# Fitting a helical minibinder to a TetR family C-terminal domain

A binder for this site had to cover a mostly helical surface on which leucine, valine and phenylalanine side chains lay among charged and polar groups. Covering hydrocarbon releases water favorably, but covering a polar group costs energy unless it finds a new partner. The target was a TetR family transcriptional regulator C-terminal domain-containing protein from Gammaproteobacteria, and the binder was a 65-residue minibinder with two helices.

Target sequence: MENLRVQSSSPVEALKGFIKQVVIDSQNEAPSCMCMLAKTVAELTDDQPELLSVAKNALKSVEDQFAQLIVEAQKKEEIDKSKDPQELARFLQIQITGLRVYAKTSDDNDPLEKMIDELFDHHPFQ

Starting binder: SAIAKRNAVLLALYRFQDKFFAKLLSIDDSDDADEKRKKIIKEFEKIKKKLEKILEKLAKEADND

In silico complex, binder last:
Amino acid sequence: MENLRVQSSSPVEALKGFIKQVVIDSQNEAPSCMCMLAKTVAELTDDQPELLSVAKNALKSVEDQFAQLIVEAQKKEEIDKSKDPQELARFLQIQITGLRVYAKTSDDNDPLEKMIDELFDHHPFQ
Amino acid sequence: SAIAKRNAVLLALYRFQDKFFAKLLSIDDSDDADEKRKKIIKEFEKIKKKLEKILEKLAKEADND
Repeated sequence: MENLRVQSSSPVEALKGFIKQVVIDSQNEAPSCMCMLAKTVAELTDDQPELLSVAKNALKSVEDQFAQLIVEAQKKEEIDKSKDPQELARFLQIQITGLRVYAKTSDDNDPLEKMIDELFDHHPFQ
Repeated sequence: SAIAKRNAVLLALYRFQDKFFAKLLSIDDSDDADEKRKKIIKEFEKIKKKLEKILEKLAKEADND
């Protein structure tokens, strides 16, 4: 299952597979009981600026990789070339956060996988 | 494919970051909590940089294909 989702030659299909796997991971109890962003915000509202900086850098690393895949999708005409890849990458990260949190309330992943399959068919990607 | 390799490494980075923040948030308010946090942050940044370099290399290979 894991290898099938990350072995696609299409950048959009690779992104979909990545998101689906991350959503499945969030349903495990140990490292993904809460999404990284939600736990970071909840635990770092106090005076811990070093930890906030580490969290921001970690989020940026993923967003940069999403942006690179989005640029490749634009080259293959899978995503509108006029869109800003960094803005789209940020949008994806926000959507993944919500999907991961919501996944913990569901025993059936089919509706979430359908949403992920259709994610790139709507604004802001089209 | 180059995209599949990059995606696999990105997933490893994402999972590693998740585990890191889970471990970081599990450190209680004991007397040595700040020292424990410094230690795991240092290790995390080292491993994260290695994974990022692999991603950069794989991205350059994809451009040449």

All structures and binding effects described here were computed, and none was measured. Each design added mutations to the template, meaning the best binder so far, and was compared with it. Mutations always refer to the binder.

## p.Leu24Ala/p.Leu55Ile

Leu24, in the first helix, rested against target Leu51, and Leu55, in the second, against target Gln65. Predicted binding was essentially unchanged, so the starting binder remained the template. Ala24 still reached target Leu51, as did binder Phe20 and Phe21, which may have compensated for the smaller side chain. Ile55 only grazed target Gln65, and binder Gln17 lost its hydrogen bond to the target backbone.

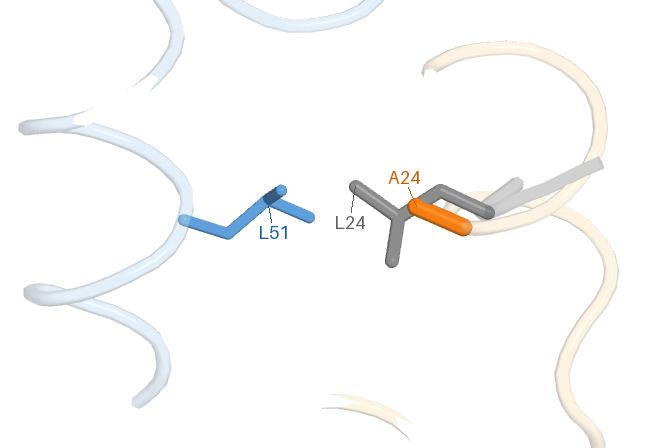
The p.Leu24Ala site beside target Leu51, with the old side chain gray, the new one orange and target residues blue. Only one of the repeated predictions is pictured each time, with dashes for its possible hydrogen bonds; the text goes by what most predictions agree on, which may be fewer bonds.

## p.Leu10Lys/p.Leu11Asp/p.Leu55Met

Leu10 lay against target Phe18, Gln65 and Phe66, Leu11 against target Phe18 and Gln21, and Leu55 against target Gln65. The calculation strongly disfavored this design and could not place it reliably. Putting charges on an aromatic patch probably carried a heavy desolvation cost, although no mutation was tested alone.

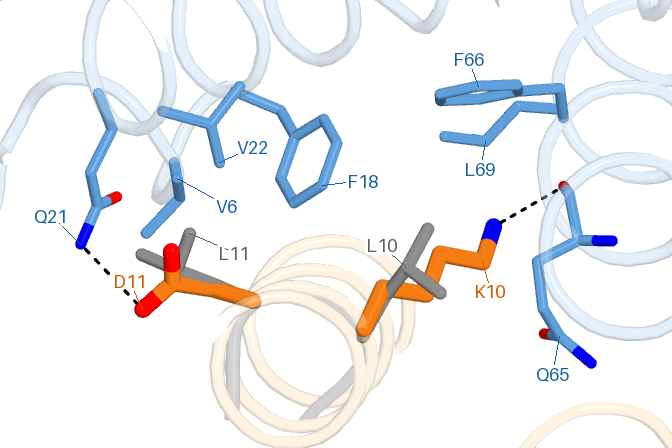
The p.Leu10Lys and p.Leu11Asp sites, with target Phe18, Gln21, Gln65 and Phe66.

## p.Ser1Glu/p.Ala4Thr

Ser1 and Ala4, at the binder's N-terminus, only brushed the target around Ser8. The pair was expected to leave affinity about the same and was not kept. Neither new residue held a lasting contact, and binder Ile3 left target Pro11, suggesting that this edge contributed little.

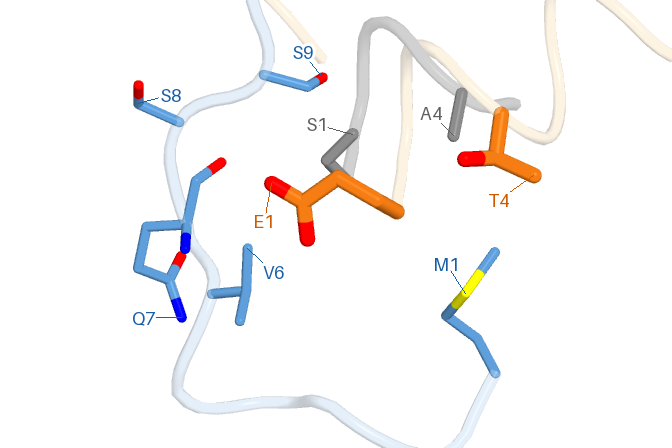
The p.Ser1Glu and p.Ala4Thr sites near target Val6, Gln7, Ser8 and Ser9.

## p.Arg6Gln/p.Asp18Glu/p.Glu56Asn

In the first helix, Arg6 formed a salt bridge with target Glu72, and Asp18 formed one with target Arg100. Glu56, in the second, had no regular partner. This design was predicted to bind more tightly and became the template.

Gln6 settled against target Leu69, Glu18 kept the bridge to target Arg100, and Asn56 hydrogen-bonded to target Gln65 and Gln68. Binder Ile3 also reached target Glu72. Glutamate's extra reach or the new amide bonds could have helped, but their shares could not be separated.

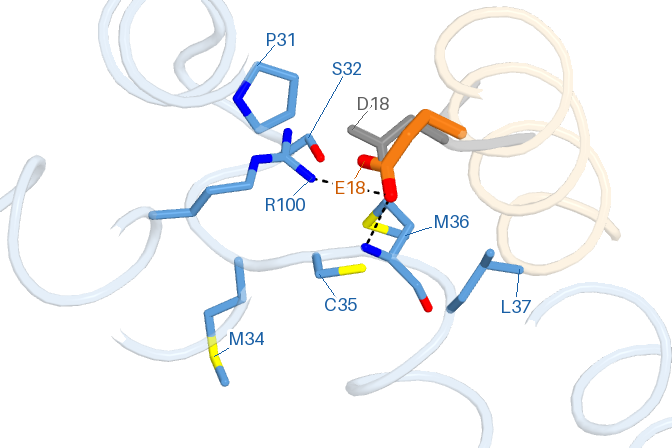
The p.Asp18Glu site, with target Arg100, Met34, Cys35 and Met36.

## p.Gln17Leu/p.Leu55Asp

Gln17 touched target Ala58 and hydrogen-bonded to its backbone, while Leu55 leaned on target Gln65. Predicted binding was much weaker. Leu17 kept the contact but could not make the hydrogen bond, and Asp55 bonded to target Gln68 instead of covering Gln65. Binder Tyr14 and Arg15 also lost their polar links to target Arg100 and Asp25, so the disturbance apparently spread beyond the mutated sites.

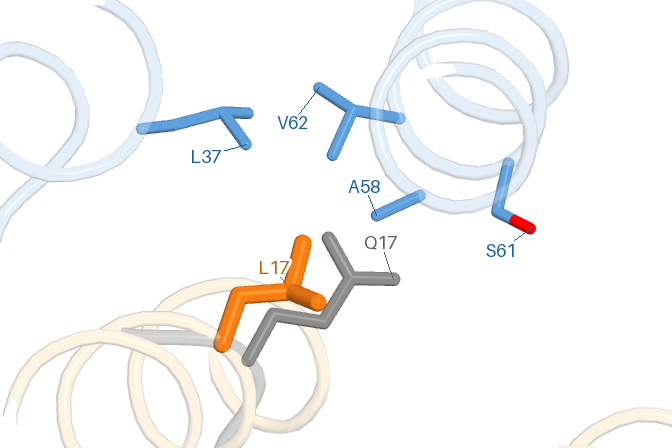
The p.Gln17Leu site among target Leu37, Ala58, Ser61 and Val62.

## p.Asn7Gly/p.Phe20Glu

Asn7 sat against target Ala14 and hydrogen-bonded to its backbone, and Phe20 touched target Val54. The calculation favored the pair, which was carried forward in the template.

Gly7 merely skimmed target Phe18, Glu20 had no persistent partner, and binder Phe21 exchanged target Ala58 for Leu51. These contacts did not readily explain the gain. Removing bulk may have let the first helix seat differently.

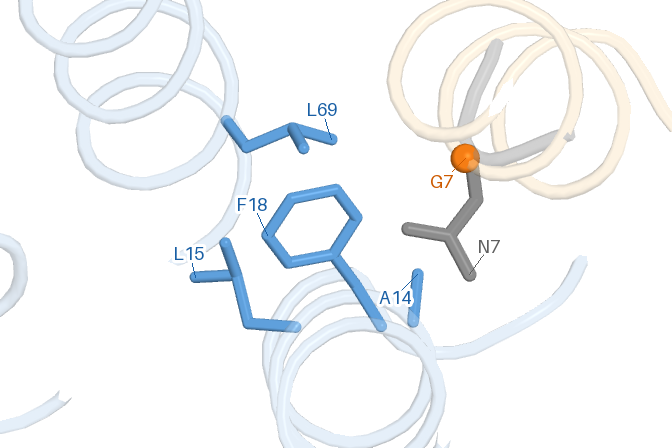
The p.Asn7Gly site near target Ala14, Leu15 and Phe18.

## p.Glu18Trp/p.Ile41Met/p.Glu45Arg

In the updated template, Glu18 paired with target Arg100 and hydrogen-bonded to the backbone of target Cys33 and Met34. On the second helix, Ile41 touched target Glu50 and Val54, and Glu45 grazed that valine. The mutations were expected to reduce affinity sharply, and no dependable complex emerged. Tryptophan was a plausible culprit, since its bulky, neutral ring could not replace a carboxylate between backbone amides and an arginine.

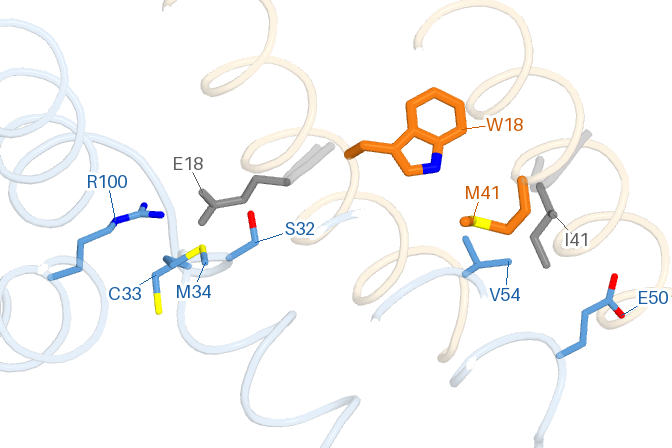
The p.Glu18Trp and p.Ile41Met mutations laid onto the template's pose, with target Cys33, Met34, Arg100, Glu50 and Val54.

## p.Ile3Asn/p.Tyr14Val/p.Glu18Ile

Ile3 lay on target Ser9 and Pro11. Tyr14 nestled among target Phe18, Val22, Met34, Val62 and Arg100 and hydrogen-bonded to that arginine, which was also Glu18's partner. This design was predicted to bind far worse.

Asn3 stayed near target Pro11, but Val14 reached only target Phe18 and Val62, and Ile18 made no polar bonds. An underfilled pocket and an arginine deprived of both partners were the likely costs.

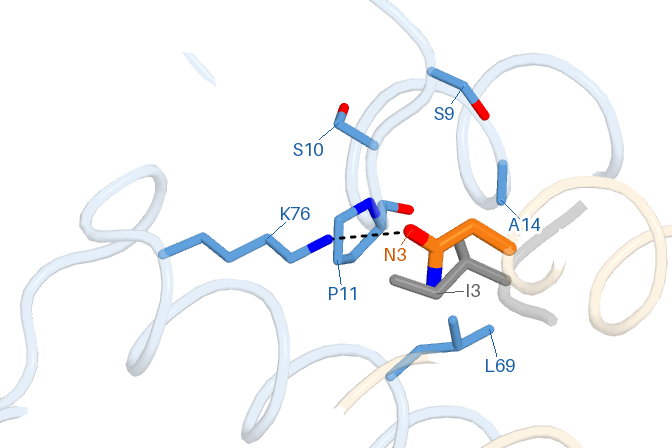
The p.Ile3Asn site beside target Ser9, Ser10 and Pro11.

## p.Tyr14Ile/p.Ile41Trp

Tyr14 spanned the target pocket from Phe18 to Arg100, and Ile41 met target Glu50 and Val54. Predicted binding was far weaker, and the binder's position was uncertain. Like valine, isoleucine lacked tyrosine's reach and hydroxyl, suggesting that hydrophobicity alone was insufficient here. Crowding by Trp41 may also have contributed.

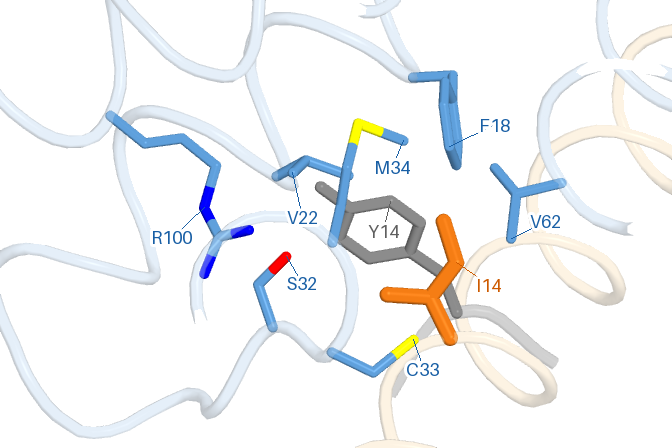
The p.Tyr14Ile site, with target Phe18, Val22, Met34, Val62 and Arg100.

## p.Leu24Lys/p.Arg37His/p.Phe44Leu

Leu24 touched target Leu51, Arg37 brushed target Gln48, and Phe44 covered target Val54 and Ala58. The calculation heavily disfavored the combination and gave no trustworthy arrangement. Position 24 had accepted alanine, but a charge beside the target's leucine may have been harder to accommodate. Leu44 also offered less surface than the ring it replaced.

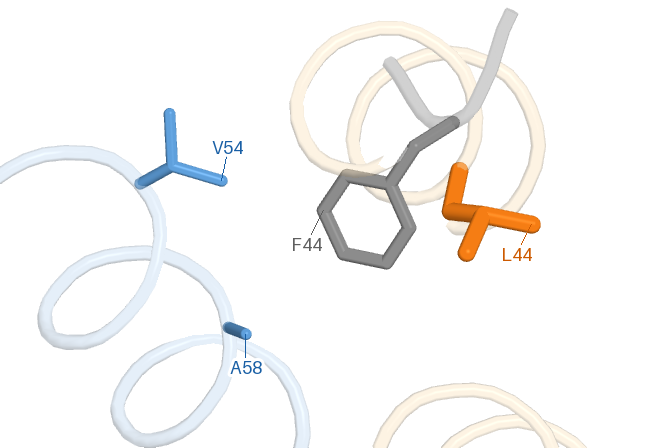
The p.Phe44Leu mutation laid onto the template's pose, beside target Val54 and Ala58.

## p.Gln17Glu/p.Leu58Ala

Gln17 hydrogen-bonded to the backbone of target Ala58, whereas binder Leu58 had no consistent contact with the target. A large reduction in affinity was expected. Glu17 bonded to target Ser61 instead, and binder Lys48 lost its bond to that serine.

The backbone bond had disappeared harmlessly in the first design, so its loss was an incomplete explanation. Partly burying a charge may have been costly, or Ala58 may have weakened the binder's own helix packing.

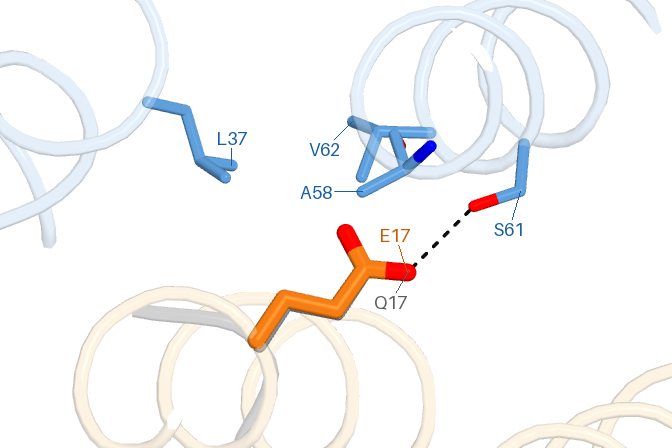
The p.Gln17Glu site, with target Leu37, Ala58, Ser61 and Val62.

## p.Ile41Met/p.Asp63Asn

Ile41 lay against target Glu50 and Val54. Asp63, late in the second helix, bridged to target Lys75 but sat near the like charge of target Glu72. The design was predicted to bind about as well as the template, which was retained.

Met41 added target Leu51 to its contacts, Asn63 hydrogen-bonded to target Lys75, and binder Lys48 lost target Ser61. Gains and losses may have cancelled. Methionine's acceptance here made it an unlikely cause of the earlier drop with Trp18.

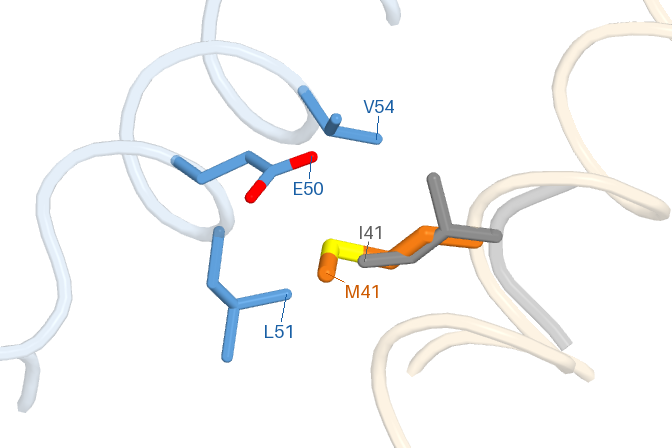
The p.Ile41Met site beside target Glu50, Leu51 and Val54.

## p.Phe21Met/p.Glu45Lys

Phe21 sat among target Leu37, Leu51, Val54 and Ala55, while Glu45 scarcely reached the valine. The calculation showed no clear preference, and the template stayed. Met21 gave up target Leu51 but reached target Met36 and Thr40, and Lys45 found no stable partner. A long, flexible hydrophobic chain could apparently stand in for the ring.

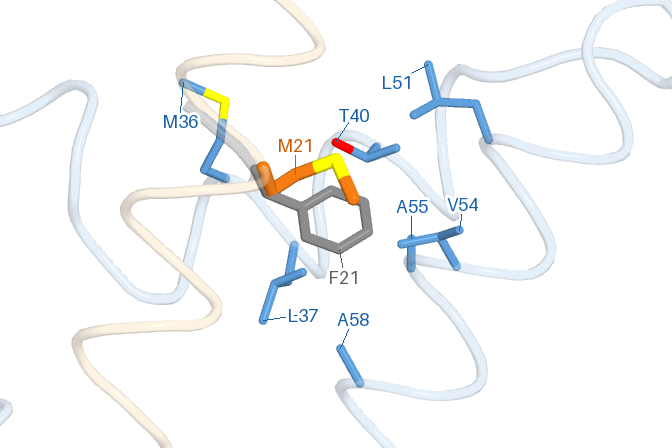
The p.Phe21Met site among target Met36, Leu37, Thr40, Leu51, Val54 and Ala55.

## p.Tyr14Asn/p.Glu18Lys/p.Phe44Leu

Tyr14 and Glu18 both engaged target Arg100, and Phe44 lay over target Val54 and Ala58. This design was predicted to bind much more weakly, with no credible docking position. Asparagine was probably too small and polar for the tyrosine pocket, and lysine would have brought positive charge toward the arginine. Leu44's share remained unknown.

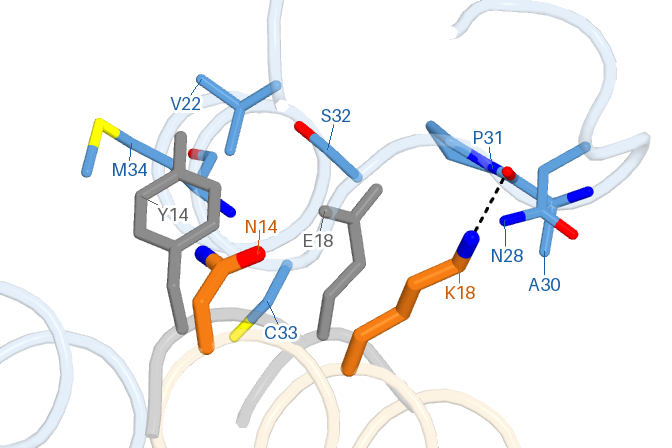
The p.Tyr14Asn and p.Glu18Lys sites, with target Val22, Pro31, Cys33 and Met34.

## p.Ser1Gln/p.Phe21Ile/p.Lys48Asn

Ser1 touched target Ser8 and bonded to the backbone of target Ser9. Phe21 occupied the patch between target Leu37 and Val54, and Lys48 hydrogen-bonded to target Ser61. Predicted binding was weaker.

Gln1 made only a glancing contact, Ile21 retained just target Leu37, and Asn48 lost the serine. Binder Gln17 and Asn56 also lost hydrogen bonds. Since earlier designs had tolerated a change at position 1 and loss of the Lys48 bond, isoleucine's short, branched shape seemed the likeliest cause.

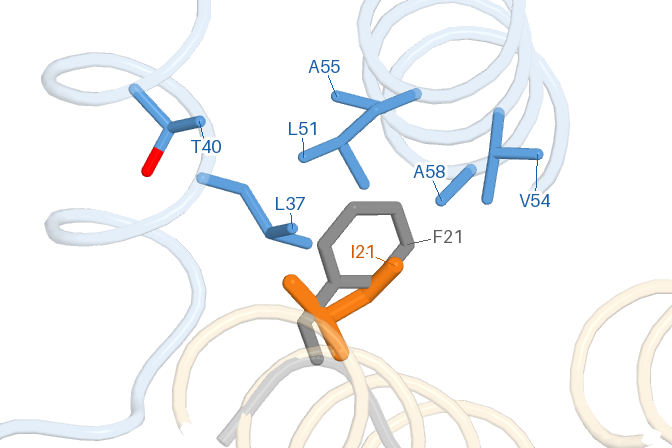
The p.Phe21Ile site, with target Leu37, Leu51, Val54 and Ala55.

## p.Leu11Met/p.Ile41Pro

Leu11 contacted target Phe18 and Gln21, and Ile41 contacted target Glu50 and Val54. The pair was expected to reduce affinity greatly, and the complex could not be modelled with confidence. Proline lacks a backbone amide hydrogen and probably disrupted the second helix, which obscured any effect of the milder Met11.

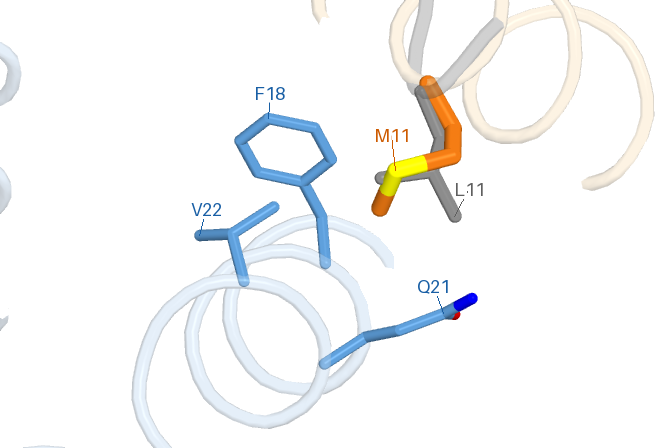
The p.Leu11Met site beside target Phe18, Gln21 and Val22.

## p.Ile3Thr/p.Glu18Asp/p.Asp63Leu

Ile3 rested on target Ser9 and Pro11, Glu18 linked target Arg100 with the backbone of Cys33 and Met34, and Asp63 lay by target Glu72 and Lys75. The design was predicted to bind far worse, and the binder shifted.

Thr3 stayed at the target's N-terminal loop, while Leu63 made no lasting contact. Asp18 kept the salt bridge but lost target Met34, and binder Arg15 and Phe21 also lost partners. The shorter acid may have pulled the helix out of place, though it was not tested alone.

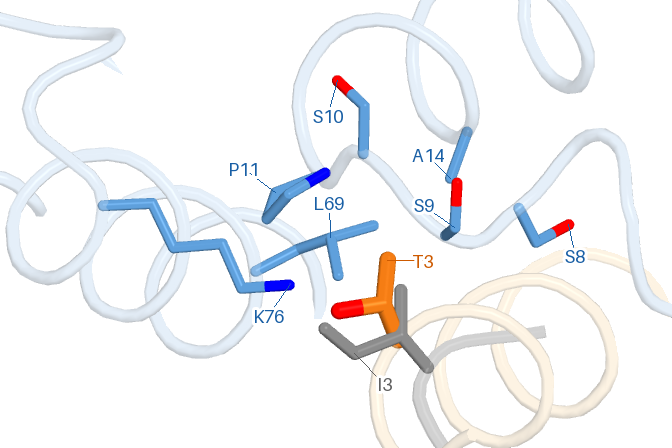
The p.Ile3Thr site near target Ser8, Ser9, Ser10 and Pro11.

## p.Asp63Leu/p.Asp65Asn

Asp63 was attracted to target Lys75 but close to target Glu72, while the terminal Asp65 had no regular partner. These mutations were expected to enhance affinity and were kept.

Leu63 lay against target Glu72 and Lys75, with its backbone hydrogen-bonding to the lysine, and Asn65 remained free. Binder Glu18 gained a bond to the backbone of target Leu37, while binder Ala22 and Ala59 reached target Met36 and Gln68. Removing negative charge near the glutamate probably helped, as may leucine's added surface. Leu63 alone was therefore unlikely to explain the previous design's drop.

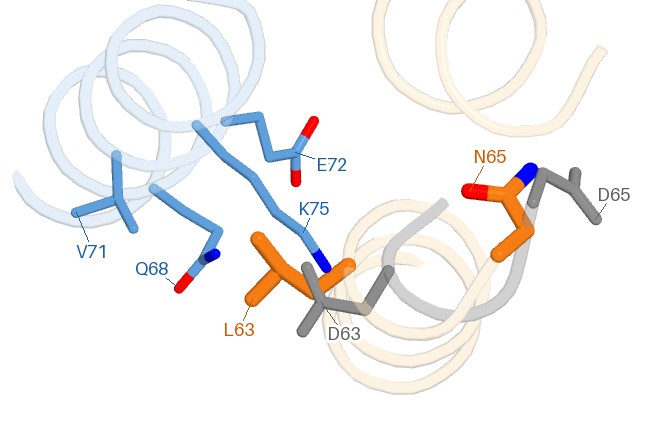
The p.Asp63Leu and p.Asp65Asn sites, with target Gln68, Val71, Glu72 and Lys75.

## What this target wants from a binder

The best design overall carried p.Arg6Gln/p.Asn7Gly/p.Asp18Glu/p.Phe20Glu/p.Glu56Asn/p.Asp63Leu/p.Asp65Asn. It was predicted to bind far better than the starting binder, with a confidently modelled interface.

Final binder: SAIAKQGAVLLALYRFQEKEFAKLLSIDDSDDADEKRKKIIKEFEKIKKKLEKILNKLAKEALNN

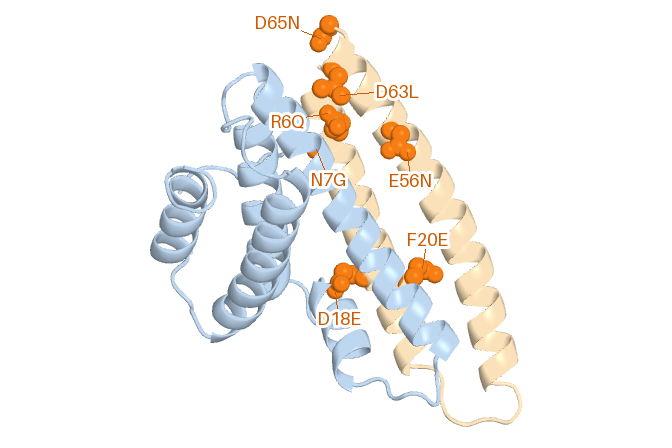
The final complex, with the target pale blue, the binder pale orange and side chains that differ from the start as orange spheres.

The predictions favored a first helix combining hydrophobic cover with precisely placed polar groups. Binder Leu10 and Leu11 covered target Phe18, and Tyr14 filled the adjoining pocket while bonding to target Arg100. Position 18 suited glutamate, which reached both that arginine and the target backbone. Position 17 suited a neutral amide, and position 21 a long hydrophobic side chain, phenylalanine or methionine.

On the second helix, the predictions favored isoleucine or methionine at 41 and phenylalanine at 44 over target Val54, with Asn56 by target Gln65 and Leu63 by target Glu72 and Lys75. Binder positions 1, 4 and 45 appeared permissive.

Disfavored designs put charges on hydrophobic patches, shrank Tyr14, replaced Glu18, shortened Phe21 to isoleucine or placed proline within a helix. Because mutations always came in groups, each of these preferences remained an inference from predicted binding.